The target is a conserved coiled coil protein from Pseudomonadota, possibly represented here by a single domain. The binding site is largely helical and draws on both the N-terminal and C-terminal stretches of the chain.

The target sequence is: MDRNAYVDKLKAQIEEWNAEIDKMQAQAHKAQAEARIKYETQLKEMRDQRDQAEEKMREARQASENAWQDMSTSMTAAWDNISDGFRNAMKRFQ

The starting binder, an antibody Fv, is: VH: EVQLVESGGGLVQPGGSLRLSCAASGFDDDVYSMHWVRQAPGKGLEWVAYIKTFTGNTYYADSVKGRFTISADTSKNTAYLQMNSLRAEDTAVYYCARVDVLVSPFNLALDYWGQGTLVTVSS VL: DIQMTQSPSSLSASVGDRVTITCRASQSIYIYLAWYQQKPGKAPKLLIYSASSLQSGVPSRFSGSRSGTDFTLTISSLQPEDFATYYCQQDYDNANITFGQGTKVEIK

Every structure and outcome described here comes from computation, with no experimental measurement behind it. Numbering is sequential along each chain; binder residues are marked VH or VL, and unmarked residues belong to the target. Each variant is compared with the parent sequence, the best design up to that point.

With VH Phe106Glu, the binder is predicted to hold the target far less firmly. The CDR-H3 phenylalanine packs against Lys9, Gln13 and Trp79, and its backbone hydrogen-bonds to Arg87. The variant has no reliable pose, but a carboxylate probably makes a poor replacement for a ring beside tryptophan.

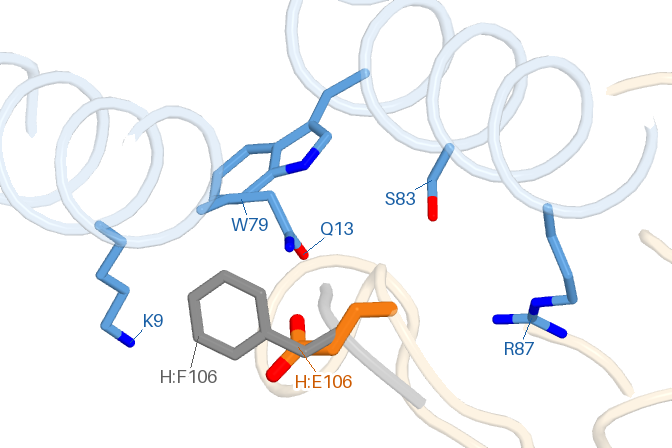
VH Phe106Glu near target Lys9, Gln13, Trp79 and Arg87, with the old side chain gray, the new one orange and target residues blue. Throughout, dashed lines are the polar contacts of just the one model drawn; only those that persist from model to model count as bonds in the text.

The VH Val103Tyr variant's predicted affinity decreases. This CDR-H3 valine bonds to Lys9 through its backbone, which tyrosine could also do. The variant cannot be placed confidently, so crowding by the larger ring is only a possible explanation.

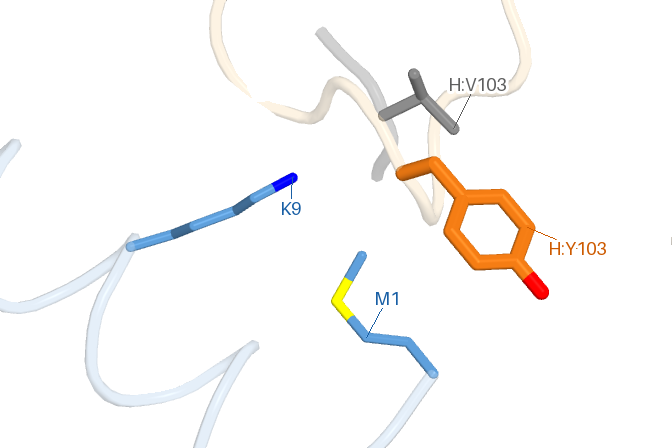
VH Val103Tyr beside target Met1 and Lys9.

VL Tyr92Arg brings a large predicted loss of affinity. The CDR-L3 tyrosine lies against Met90, Lys91 and Gln94, hydrogen-bonding to Gln94 and the Met90 backbone. No dependable pose emerges for arginine, which removes the aromatic surface and may put positive charge near Lys91.

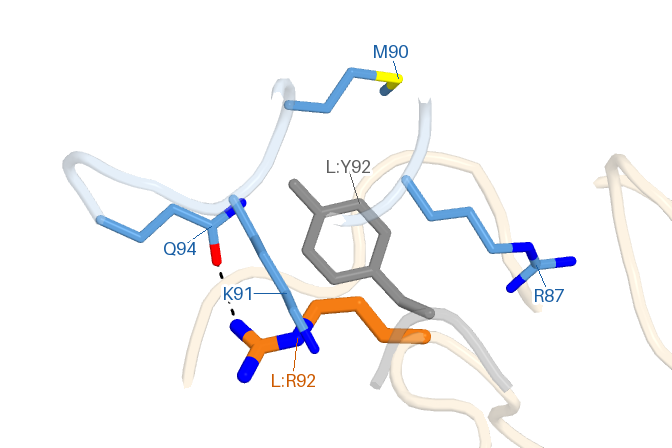
VL Tyr92Arg with target Arg87, Met90, Lys91 and Gln94.

Against the target, VL Asn94Tyr is predicted to perform far worse than the parent sequence. The small CDR-L3 amide hydrogen-bonds to Asp84 and Lys91 while resting on Arg87. The variant's placement is uncertain, but tyrosine seems unlikely to reproduce that compact polar arrangement.

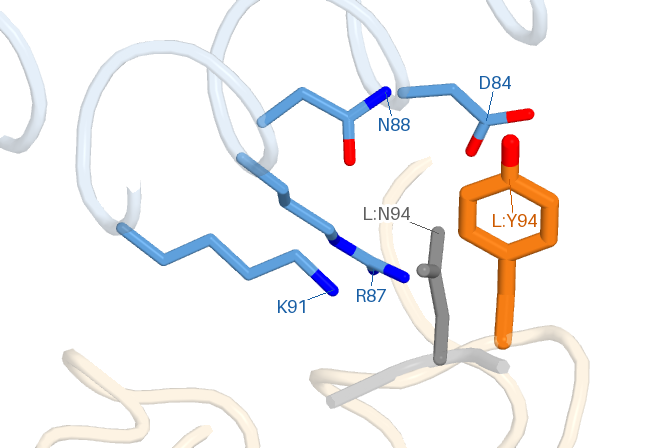
VL Asn94Tyr among target Asp84, Arg87 and Lys91.

The combination of VH Phe106Tyr and VL Asp93His is computed to be strongly unfavorable for binding. One substitution adds a hydroxyl to the ring beside Trp79; the other removes a CDR-L3 acid that forms a salt bridge with Lys91. Either could be responsible, and the variant has no convincing pose.

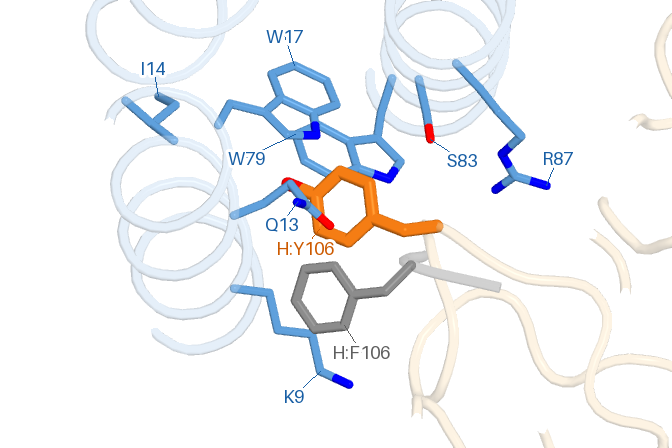
VH Phe106Tyr, laid onto the earlier design's pose, near target Gln13, Trp17 and Trp79.

With VL Tyr92Ala and VL Asn94Ser, the modelled binder holds the target much less firmly. Both side chains shrink, plausibly sacrificing the ring's packing on Met90 and the amide's reach to Asp84 and Lys91. The pose is unresolved, and their contributions cannot be separated.

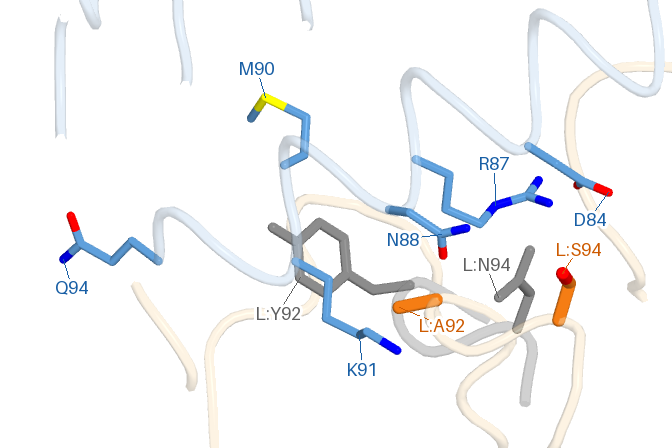
VL Tyr92Ala and VL Asn94Ser with target Asp84, Met90, Lys91 and Gln94.

Predicted affinity increases for the variant carrying VH Asp30Glu and VH Leu102Val. In CDR-H1, the longer glutamate keeps the hydrogen bond to Thr73 and now packs against it too. In CDR-H3, valine retains the leucine's contacts with Met1 and Thr76, gives up Tyr6, and gains a backbone hydrogen bond to Lys9. The shorter side chain may let the loop settle closer, although either substitution could account for the gain. Both enter the parent sequence.

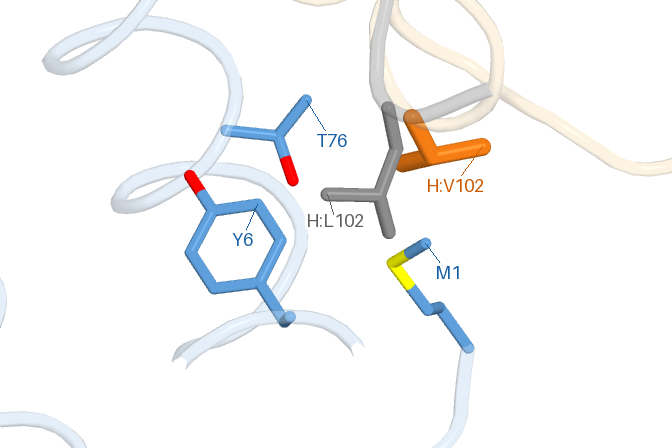
VH Leu102Val beside target Met1, Tyr6 and Thr76.

VH Val102Thr with VL Asp91Ser gives a large predicted loss of affinity. Threonine preserves the valine's shape but introduces a hydroxyl where it packs on Met1 and Thr76. Serine removes a CDR-L3 charge near Arg87, which the aspartate only grazes in this parent. Without a trustworthy pose, neither change can be singled out.

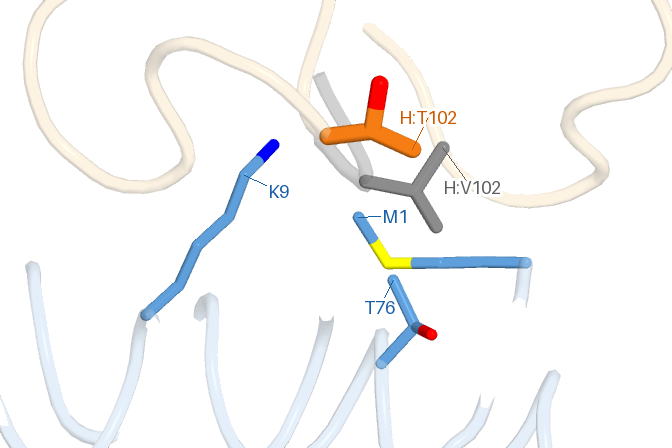
VH Val102Thr, laid onto the earlier design's pose, with target Met1, Lys9 and Thr76.

The VL Tyr92Ser variant is predicted to perform worse than the parent sequence. The tyrosine's packing and hydrogen bonds along Met90, Lys91 and Gln94 give way to marginal contact with Arg87 and Lys91, and VL Asn94 loses its hydrogen bond to Lys91. Together with the arginine and alanine variants, this suggests that the ring both covers the target's C-terminal end and steadies neighboring contacts.

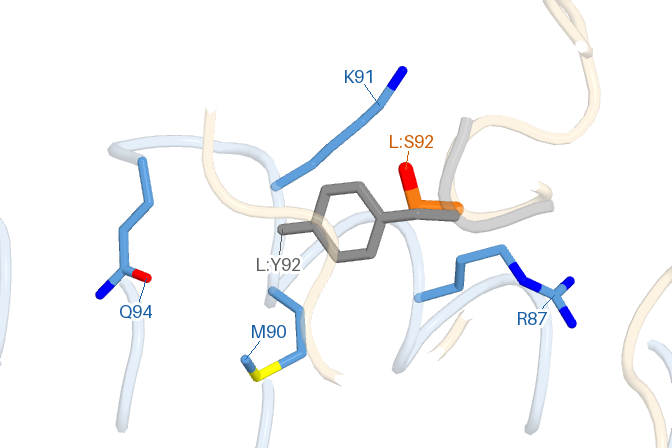
VL Tyr92Ser with target Arg87, Met90, Lys91 and Gln94.

Pairing VH Glu30Ala with VL Tyr32Trp is predicted to be highly unfavorable for binding. Alanine loses the glutamate's hydrogen bond and scarcely reaches Thr73. In CDR-L1, tryptophan keeps the tyrosine's packing on Arg87 and adds Met90. The contacts point toward the loss at Thr73, but a cost from the bulkier ring cannot be excluded.

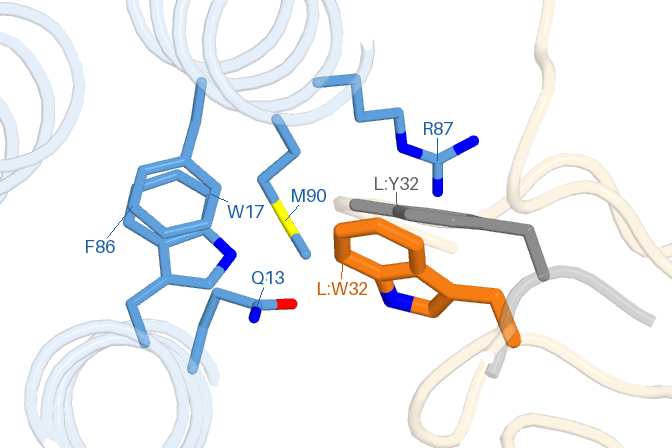
VL Tyr32Trp near target Trp17, Arg87 and Met90.

With VH Asp28Thr and VH Asn107Ser, the binder is expected to hold the target more firmly. VH position 28, in CDR-H1, makes no persistent contact before or after, and VH position 107, in CDR-H3, merely brushes Arg87 in both. Elsewhere, VL Asp91 gains a salt bridge with Arg87. The benefit may therefore be indirect, and it cannot be assigned to either substitution alone. Both are carried forward.

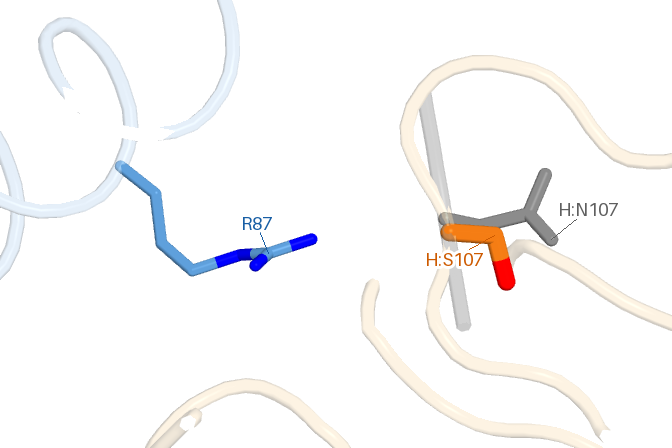
VH Asn107Ser beside target Arg87.

Computed affinity decreases sharply with VH Glu30Asp and VL Tyr30Asn. The shorter acid loses the hydrogen bond to Thr73 and most of its contact there. In CDR-L1, asparagine hydrogen-bonds to Glu20 and still packs on it, but abandons the tyrosine's contact with Met90. The salt bridge from VL Asp91 to Arg87 also disappears. The new hydrogen bond apparently cannot offset these combined losses.

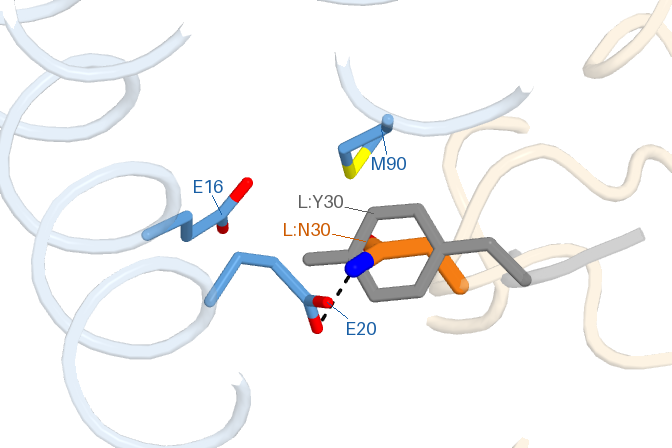
VL Tyr30Asn with target Glu16, Glu20 and Met90.

VH Lys52Arg leads to a large predicted loss of affinity. The CDR-H2 lysine forms salt bridges with Asp80 and Asp84, whereas the variant has no well-defined pose. Because arginine retains the charge, the result suggests that the size and geometry of the charged group matter here.

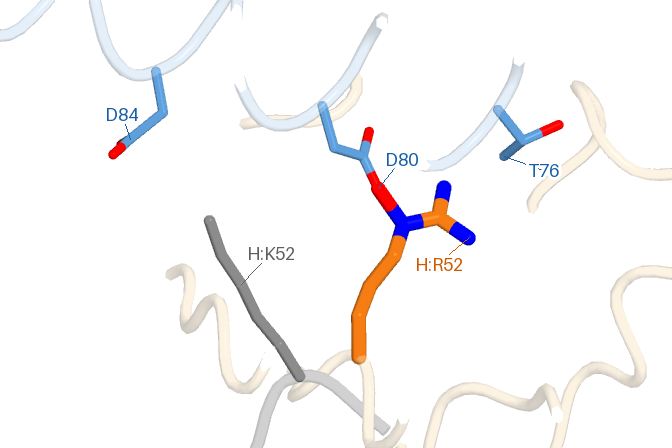
VH Lys52Arg near target Thr76, Asp80 and Asp84.

VH Val31Thr performs far worse than the parent sequence in the prediction. The CDR-H1 valine sits against Thr73, Thr76 and Ala77, a patch rich in methyl groups. The variant cannot be positioned reliably, but exchanging a methyl for a hydroxyl may bury a polar group without a suitable partner.

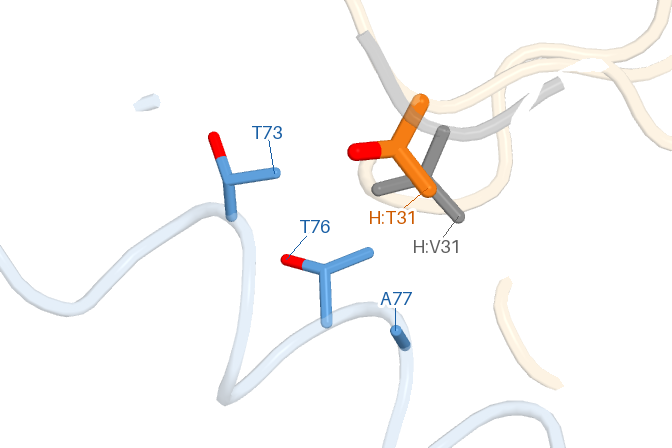
VH Val31Thr with target Thr73, Thr76 and Ala77.

VL Tyr30Phe is predicted to be favorable for binding. Phenylalanine keeps the tyrosine's packing on Glu20 and Met90 and extends it to Glu16 and Trp17. Nearby, VL Ile31 now packs on Glu16, and VL Tyr32 hydrogen-bonds to Trp17. Removing the hydroxyl may let the ring, and CDR-L1 with it, sit more closely. This preference for a nonpolar ring is also consistent with the asparagine variant. The substitution is retained.

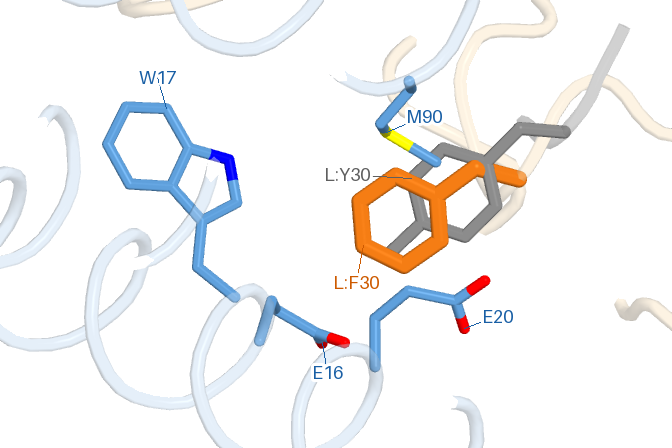
VL Tyr30Phe among target Glu16, Trp17, Glu20 and Met90.

The best design overall combines VH Asp28Thr, VH Asp30Glu, VH Leu102Val, VH Asn107Ser and VL Tyr30Phe. It is predicted to bind far better than the starting design, with a confidently modelled interface.

Its sequence is: VH: EVQLVESGGGLVQPGGSLRLSCAASGFTDEVYSMHWVRQAPGKGLEWVAYIKTFTGNTYYADSVKGRFTISADTSKNTAYLQMNSLRAEDTAVYYCARVDVVVSPFSLALDYWGQGTLVTVSS VL: DIQMTQSPSSLSASVGDRVTITCRASQSIFIYLAWYQQKPGKAPKLLIYSASSLQSGVPSRFSGSRSGTDFTLTISSLQPEDFATYYCQQDYDNANITFGQGTKVEIK

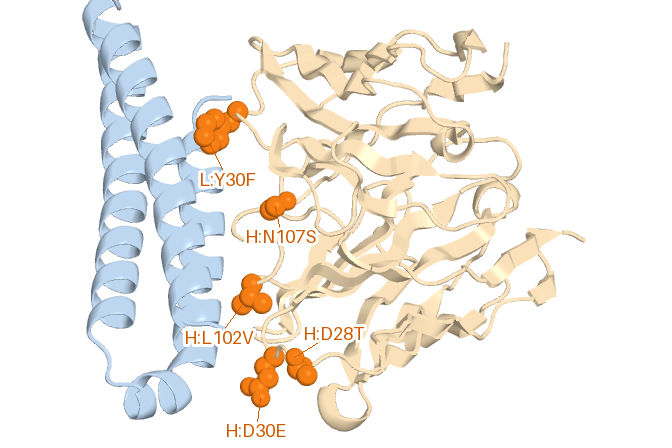
The final complex, with the target pale blue, the binder pale orange and side chains that differ from the start as orange spheres.

For this target, the predictions favor aromatic rings at the main packing sites: VH Phe106 against Trp17 and Trp79, VL Phe30 against Trp17 and Met90, and VL Tyr92 along Met90, Lys91 and Gln94. Compact nonpolar side chains suit VH Val31, on the Thr73 and Ala77 patch, and VH Val102 and VH Val103, whose backbones bond to Lys9.

The favored polar contacts depend on reach as well as charge. VH Lys52 pairs with Asp80 and Asp84, and VL Asn94 links Asp84 and Lys91. VH Glu30 meets Thr73, while VL Asp91 and VL Asp93 face Arg87 and Lys91, respectively, although these acids are varied only alongside other substitutions. The predictions argue against replacing the packing rings with small or charged residues, enlarging VH Val103 or VL Asn94 to tyrosine, and assuming that a conservative exchange, such as valine to threonine or lysine to arginine, is harmless.